# Supplementary Note: Sequence Changes in a Minibinder Against a DUF3574 Domain-Containing Protein

The target was a DUF3574 domain-containing protein from Bacteroidota, possibly represented by a single domain. The effects reported here, like the structures, are likely but unverified predictions from a structural model; nothing was measured.

Target sequence: MYRLLILYLVVLSCSPQRMMETHLYFGQSKPSGGVITESEWNQFKDNYISKVFKEGSTVVNVTGNWYDPDSHQLITEPTYQVIYFYKRSGDISKQIDSLRYWYKTQFQQQSVLRVDRKVKASF

Starting binder sequence: MYYLVFSNDDDSFPARIRQMLADAFEASGEKQQEYEVRTDDDKYTALLKKDKNGDIYMHVTKN

The starting binder, a 63-residue minibinder, was modelled with its second strand beside the target strand containing Arg114 to Arg117. Binder Glu36 and Arg38 made backbone-to-backbone hydrogen bonds with target Asp116 and Arg114. Binder Tyr35 lay against target Val115 and Arg117, Gln33 hydrogen-bonded to Arg117, and Arg38 formed a salt bridge with Asp97. On the first helix, binder Arg16 rested on target Trp66. Just after the strand, binder Asp40 paired with target Lys104. Each mutant below was compared with the template, meaning the best design at that point.

## 1. Glutamate 34 to histidine, tyrosine 35 to arginine

When these two strand changes were put into the binder, predicted affinity for the target fell sharply, and the template was kept. Tyr35 had covered target Val115 and Arg117, while Glu34 had only grazed Asp116 and Arg117. Neither new side chain was placed reliably. Arginine probably suited position 35 poorly because it brought positive charge towards Arg117, but the two changes were not separated.

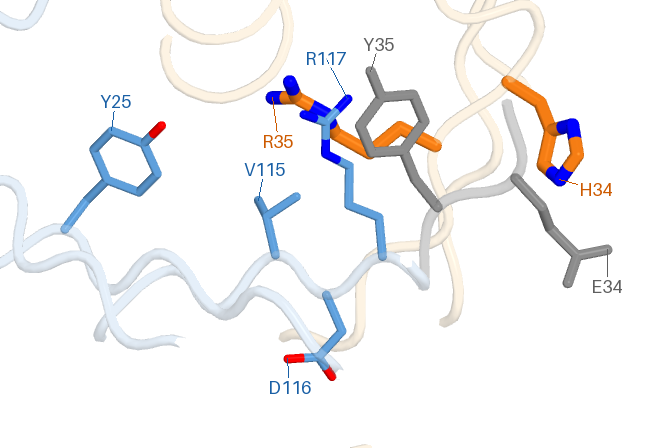
Close-up of tyrosine 35 to arginine and glutamate 34 to histidine, with the old side chains in gray, the new ones in orange, and target residues Tyr25, Val115, Asp116 and Arg117 in blue. The close-ups each come from a single predicted structure, whose polar contacts are dashed; some don't hold up in repeat predictions, and the text doesn't count them.

## 2. Tyrosine 35 to tryptophan, aspartate 40 to valine

Binding was assessed in the model for this double mutant, which was predicted to bind less strongly than the template; the template stood. Tryptophan kept an aromatic ring at position 35, whereas valine removed the charge that had paired Asp40 with target Lys104. Loss of that pairing may have contributed, but the model settled on no position for either residue, and the larger ring could equally be responsible.

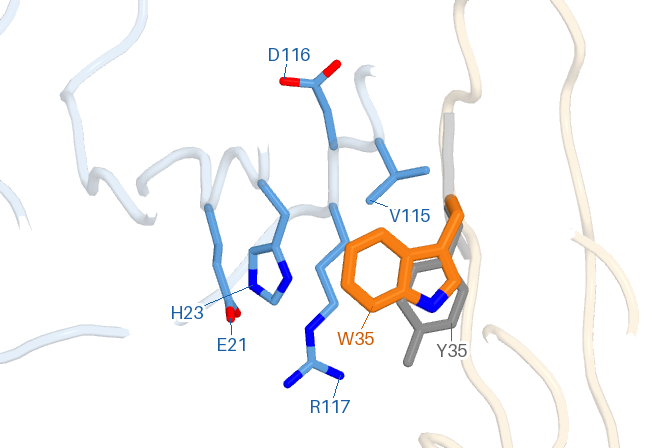
Close-up of tyrosine 35 to tryptophan, with target residues Glu21, His23, Val115, Asp116 and Arg117.

## 3. Valine 37 to serine

Predicted binding affinity following this single change turned out much lower, so it was not carried forward. Val37, in the middle of the binder's second strand, had made light contact with target Leu113, Arg114 and Val115. Serine is smaller and polar, and probably a poorer neighbour for Leu113 and Val115. Its own placement remained uncertain.

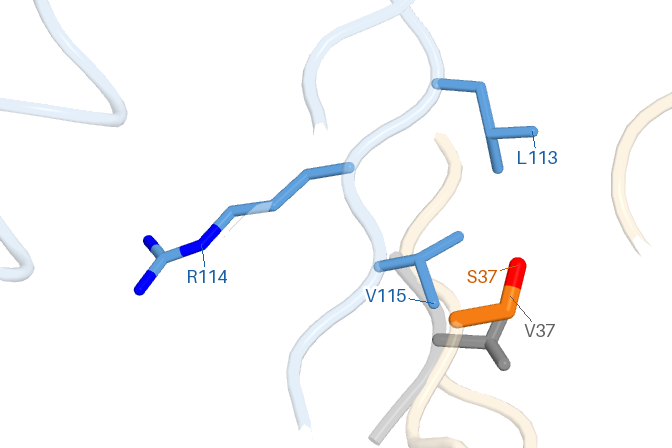
Close-up of valine 37 to serine, with target residues Leu113, Arg114 and Val115.

## 4. Tyrosine 35 to glutamate

With this change made alone, the binder was expected to bind the target much worse, and the template did not change. Glutamate could in principle attract target Arg117, but it lacks the ring that tyrosine had laid against Val115 and Arg117. The likely inference is that charge attraction did not make up for the lost aromatic surface, although the new contacts could not be read with confidence.

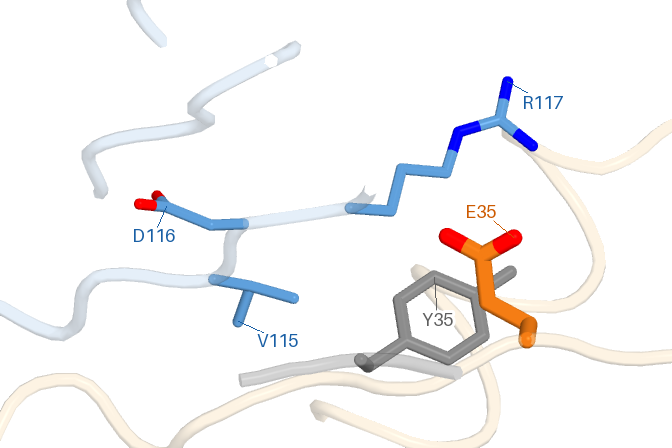
Close-up of tyrosine 35 to glutamate, the variant laid onto the earlier design's pose, with target residues Val115, Asp116 and Arg117.

## 5. Methionine 20 to phenylalanine, valine 37 to phenylalanine

When both phenylalanines were put into the binder, its predicted affinity for the target dropped, and neither was retained. Binder Met20, on the first helix, and Val37, on the second strand, had both lightly touched target Leu113 and Val115. Two bulky rings may have been too much for this shared area. The model gave no dependable arrangement to test that idea, or to separate the two changes.

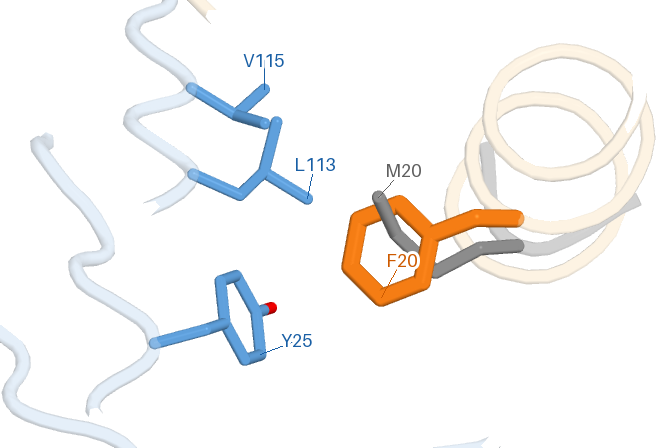
Close-up of methionine 20 to phenylalanine, with target residues Tyr25, Leu113 and Val115.

## 6. Methionine 20 to leucine, tyrosine 35 to lysine

In the computed comparison, this double mutant bound far less strongly than the template, which remained in place. Leucine was a modest swap of one nonpolar side chain for another near target Tyr25, Leu113 and Val115. Lysine replaced a ring with a flexible positive charge near Arg117, plausibly the more damaging change. The pair was not tested separately, and neither residue was confidently placed.

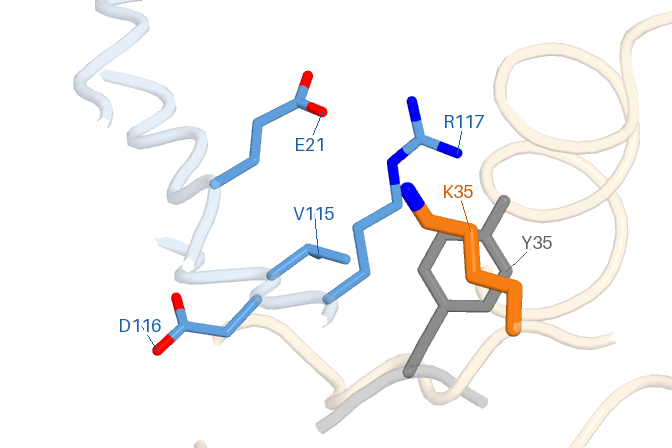
Close-up of tyrosine 35 to lysine, the variant laid onto the earlier design's pose, with target residues Glu21, Val115, Asp116 and Arg117.

## 7. Glutamine 33 to alanine, valine 37 to arginine

Predicted affinity after these changes was much lower, and the template was retained. Gln33 had hydrogen-bonded to target Arg117, which alanine's side chain cannot do. Arginine placed a long, charged group where Val37 had faced Leu113, Arg114 and Val115. Either loss could account for the result; the uncertain pose did not distinguish them.

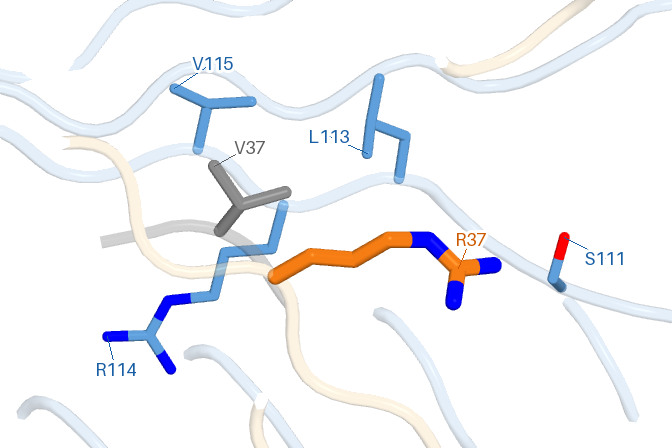
Close-up of valine 37 to arginine, with target residues Ser111, Leu113, Arg114 and Val115.

## 8. Tyrosine 35 to arginine, arginine 38 to glutamine

With both strand positions changed, the binder was expected to bind the target far worse, and the changes were dropped. Arg38 had formed a salt bridge with target Asp97, which uncharged glutamine cannot reproduce. Tyr35 had again been exchanged for a positive side chain near Arg117. No trustworthy new contacts emerged, and the share of each change is unknown.

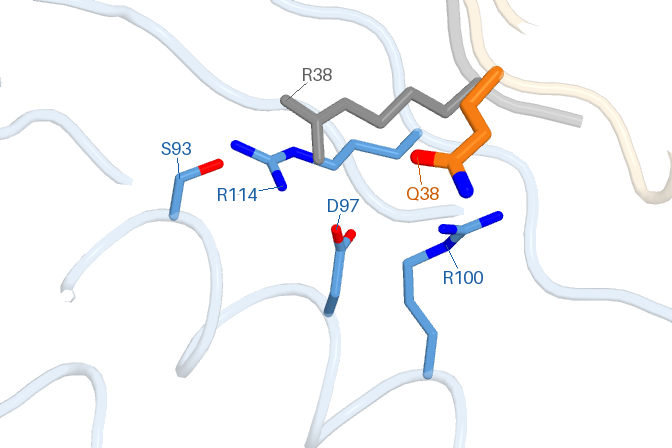
Close-up of arginine 38 to glutamine, the variant laid onto the earlier design's pose, with target residues Ser93, Asp97, Arg100 and Arg114.

## 9. Arginine 16 to valine, tyrosine 35 to arginine

When this pair was introduced, the predicted affinity for the target fell by a large margin, leaving the template as before. On the helix, Arg16 had lain against target Trp66, and the shorter valine offered less reach. On the strand, the ring over Val115 and Arg117 was lost once more. The model could not fix either new side chain, so the effect of valine 16 alone stayed open.

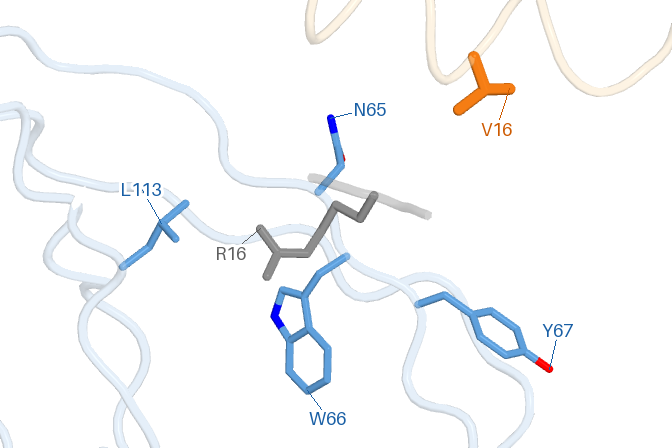
Close-up of arginine 16 to valine, the variant laid onto the earlier design's pose, with target residues Asn65, Trp66, Tyr67 and Leu113.

## 10. Serine 28 to asparagine, aspartate 40 to glutamate

This mutant was modelled as a much weaker binder than the template, which was kept. Ser28, near the end of the helix, had barely reached target Arg117. Glutamate preserved the negative charge that Asp40 had offered Lys104, but on a longer side chain. Charge loss therefore cannot explain the drop, and without a reliable pose the contacts gave no clear reason.

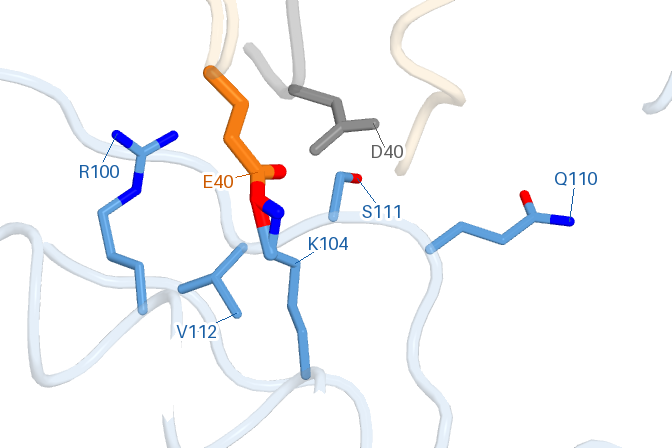
Close-up of aspartate 40 to glutamate, with target residues Arg100, Lys104, Gln110, Ser111 and Val112.

## 11. Aspartate 40 to glycine

Predicted affinity following this single change turned out higher, and the glycine mutant became the template. The salt bridge with target Lys104 and the contact with Ser111 disappeared. In their place, the backbone of Gly40 hydrogen-bonded to Arg100, while a similar bond from the backbone of Thr39 was lost. Glycine's small size and flexibility may have let the loop settle better here.

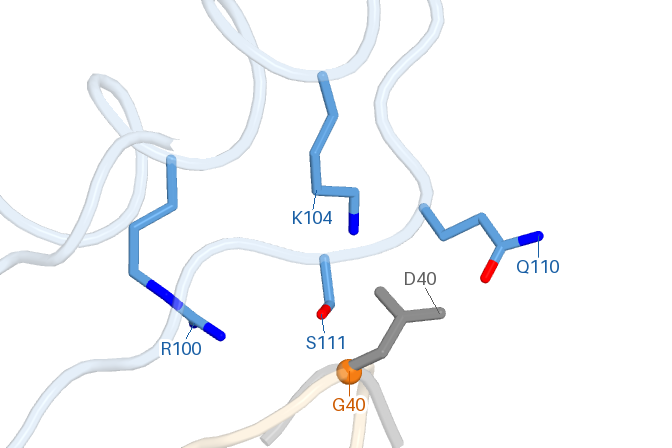
Close-up of aspartate 40 to glycine, with target residues Arg100, Lys104, Gln110 and Ser111.

## 12. Arginine 16 to glutamate, glutamate 36 to phenylalanine

With these changes, the binder was expected to bind the target better, and both were carried forward. Glu16 rested on target Trp66 and Tyr67. Phe36 gave up a salt bridge with Arg88 but covered Met20, Asp116 and Lys118 of the target, keeping its backbone pairing with Asp116. Removing a negative charge beside Asp116 probably helped, though the two changes were not tested apart.

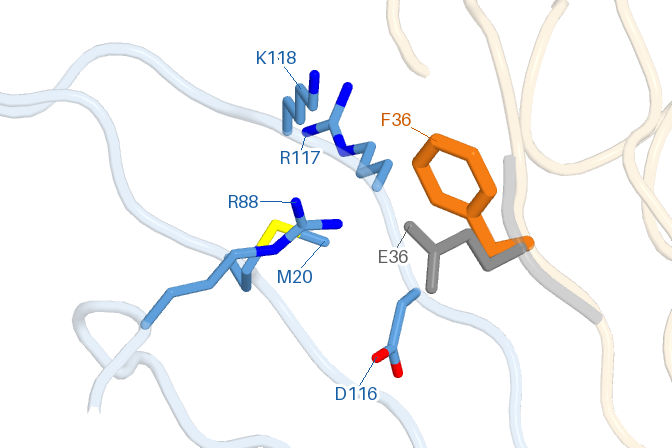
Close-up of glutamate 36 to phenylalanine, with target residues Met20, Arg88, Asp116, Arg117 and Lys118.

## 13. Arginine 38 to tyrosine, threonine 39 to alanine

When these changes entered the binder, predicted affinity for the target held about level, and the template was not replaced. Tyr38 lost the salt bridge with target Asp97 and the hydrogen bond to Ser93, but kept backbone bonds to Arg100 and Arg114. Ala39 still only skimmed Arg100 and Leu113. The retained backbone pairing may have cushioned the loss of charge.

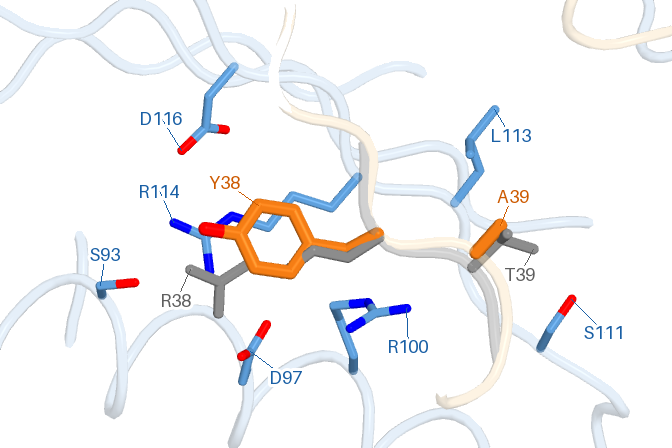
Close-up of arginine 38 to tyrosine and threonine 39 to alanine, with target residues Ser93, Asp97, Arg100, Ser111, Leu113, Arg114 and Asp116.

## 14. Glutamate 30 to arginine, phenylalanine 36 to glutamate

The computed assessment had this mutant binding less strongly than the template, so Glu30 and Phe36 stayed. Arg30 sat near target Arg117, setting like charges together. Glu36 kept the backbone bond to Asp116 but lost the ring's contacts with Met20 and Lys118. Both changes placed like charge against like, a probable cause of the decline, though their shares are unresolved.

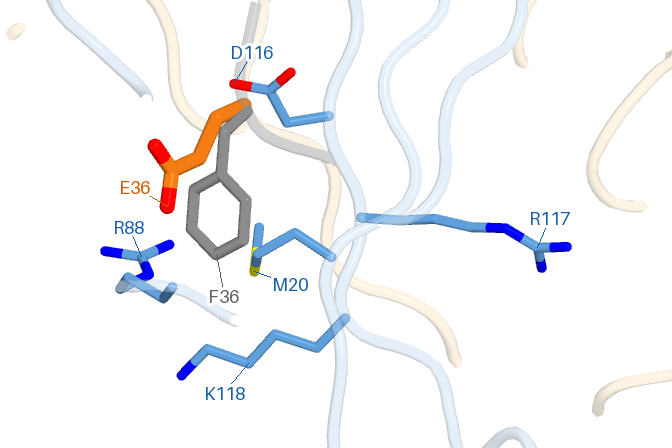
Close-up of phenylalanine 36 to glutamate, with target residues Met20, Arg88, Asp116, Arg117 and Lys118.

## 15. Leucine 21 to valine, arginine 38 to lysine

Predicted affinity after this pair of changes was lower, and the template was preserved. Val21 still touched target Val115 from the helix. Lys38 kept the salt bridge with Asp97 but lost the hydrogen bond to Ser93 and the backbone bond to Arg100. Gly40 also lost its backbone bonds to Arg100 and Ser111. These losses fit the decline, but do not assign it to one change.

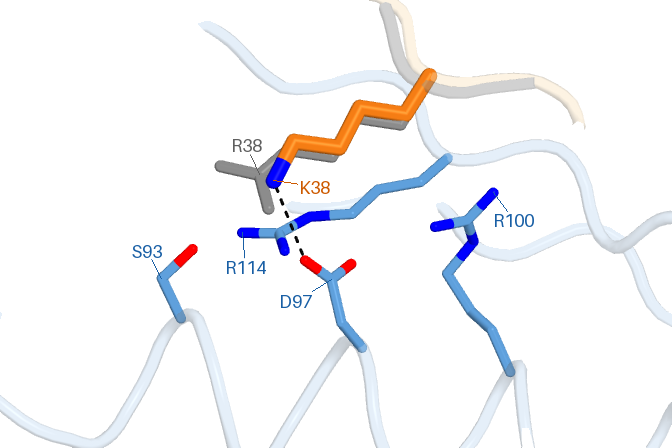
Close-up of arginine 38 to lysine, with target residues Ser93, Asp97, Arg100 and Arg114.

## 16. Serine 28 to glutamine, glutamine 33 to asparagine

With these two polar changes, the binder was expected to bind the target worse, and neither was adopted. Gln28 gained a hydrogen bond to target Arg117. Asn33, however, lost the bonds Gln33 had made to Arg117 and to the backbone of Lys118. Asparagine's shorter side chain probably reached less well, and the gain at position 28 did not offset the overall decline.

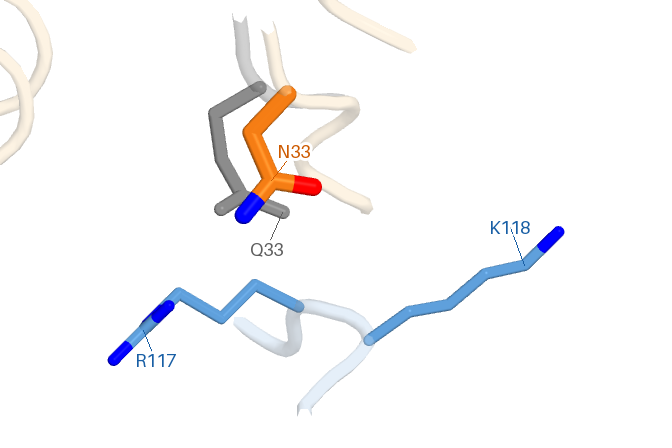
Close-up of glutamine 33 to asparagine, with target residues Arg117 and Lys118.

## 17. Isoleucine 17 to valine, valine 37 to phenylalanine

When this pair was put into the binder, its predicted affinity for the target decreased, and the template carried on unchanged. Val17 touched target Trp66 as well as Leu113, and Phe37 met Leu113 as well as Val115. Yet Glu16 lost its side-chain contacts with Trp66 and Tyr67, and Gly40 its bond to Ser111. Extra bulk at position 37 may have disturbed its surroundings, though the changes were not separated.

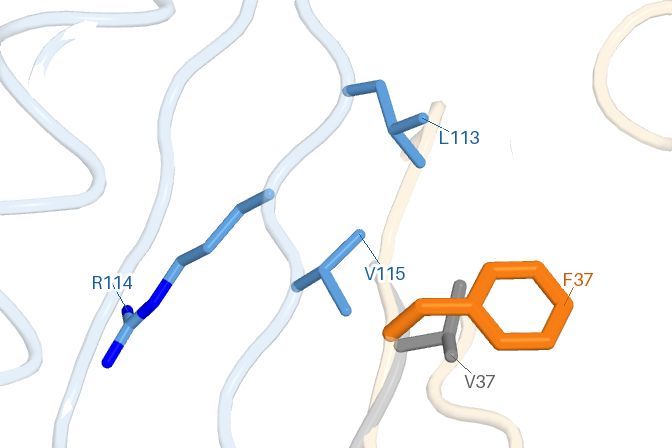
Close-up of valine 37 to phenylalanine, with target residues Leu113, Arg114 and Val115.

## 18. Isoleucine 17 to alanine, methionine 20 to threonine

This helix double mutant was predicted to bind more strongly than the template, and it became the new one. Ala17 still met target Leu113, and Thr20 still met Tyr25 and Leu113, despite both being smaller. Elsewhere, Glu16 lost contact with Tyr67 and came near the like-charged Glu77, while Gly40 lost its bond to Ser111. The listed contacts do not explain the gain.

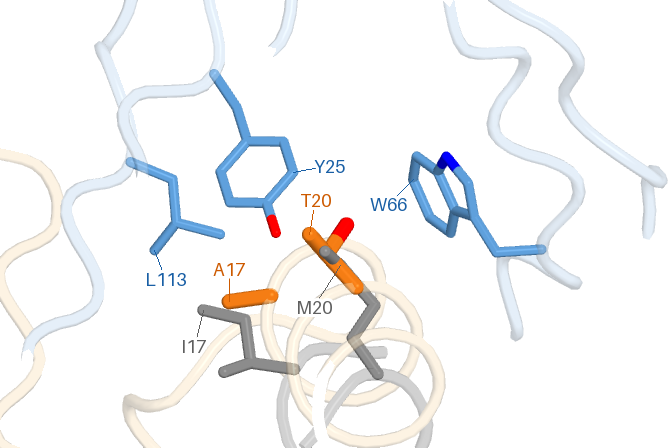
Close-up of methionine 20 to threonine and isoleucine 17 to alanine, with target residues Tyr25, Trp66 and Leu113.

## 19. Asparagine 8 to aspartate, alanine 24 to leucine

Predicted affinity following these changes turned out higher, and both were accepted. Residue 8, on the first strand, had no steady target contact before or after. On the helix, Ala24 had only brushed target His23 and Tyr25, whereas Leu24 lay firmly against His23 and Val115. Added nonpolar contact probably helped, although any contribution from Asp8 was not isolated.

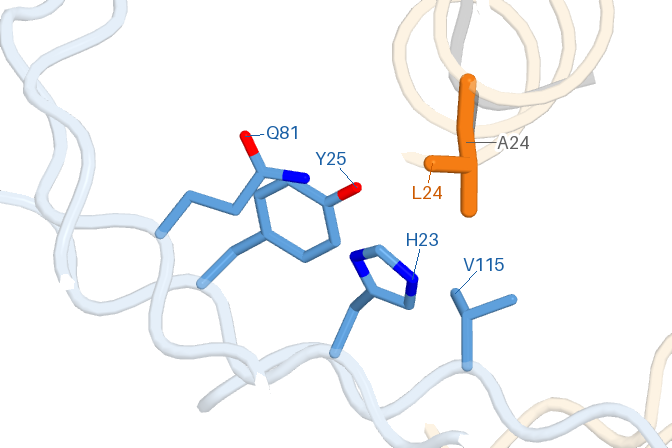
Close-up of alanine 24 to leucine, with target residues His23, Tyr25, Gln81 and Val115.

## The final design

The last mutant was the best overall, with a large predicted improvement over the starting binder.

Final binder sequence: MYYLVFSDDDDSFPAEARQTLADLFEASGEKQQEYFVRTGDDKYTALLKKDKNGDIYMHVTKN

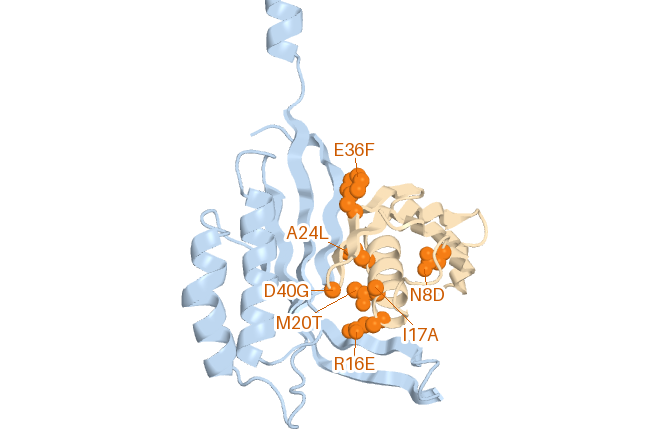
The whole final complex, with the target in pale blue, the binder in pale orange, and the side chains that differ from the start as orange spheres.

## What this target wants from a binder

The predictions favor a second strand that pairs by its backbone with target Arg114 and Asp116. Along it, they favor tyrosine at 35, against Val115 and Arg117; glutamate there was clearly unfavorable alone, and arginine and lysine fared badly in combinations. Valine is favored at 37: serine failed alone, and phenylalanine and arginine failed alongside other changes. Glutamine at 33 can reach Arg117, and phenylalanine at 36 appears preferable to glutamate beside Asp116, though never tested alone.

Arginine at 38 suits Asp97 and Ser93, but tyrosine held level with alanine at 39, so its charge may not be essential. Glycine is the best-supported choice at 40. On the helix, the predictions favor small residues at 17 and 20, near Leu113, and leucine at 24, against His23 and Val115, with the caveat that these came in pairs. The main things to avoid are added positive charge near Arg117, negative charge beside Asp116, and polar or bulky replacements for Val37.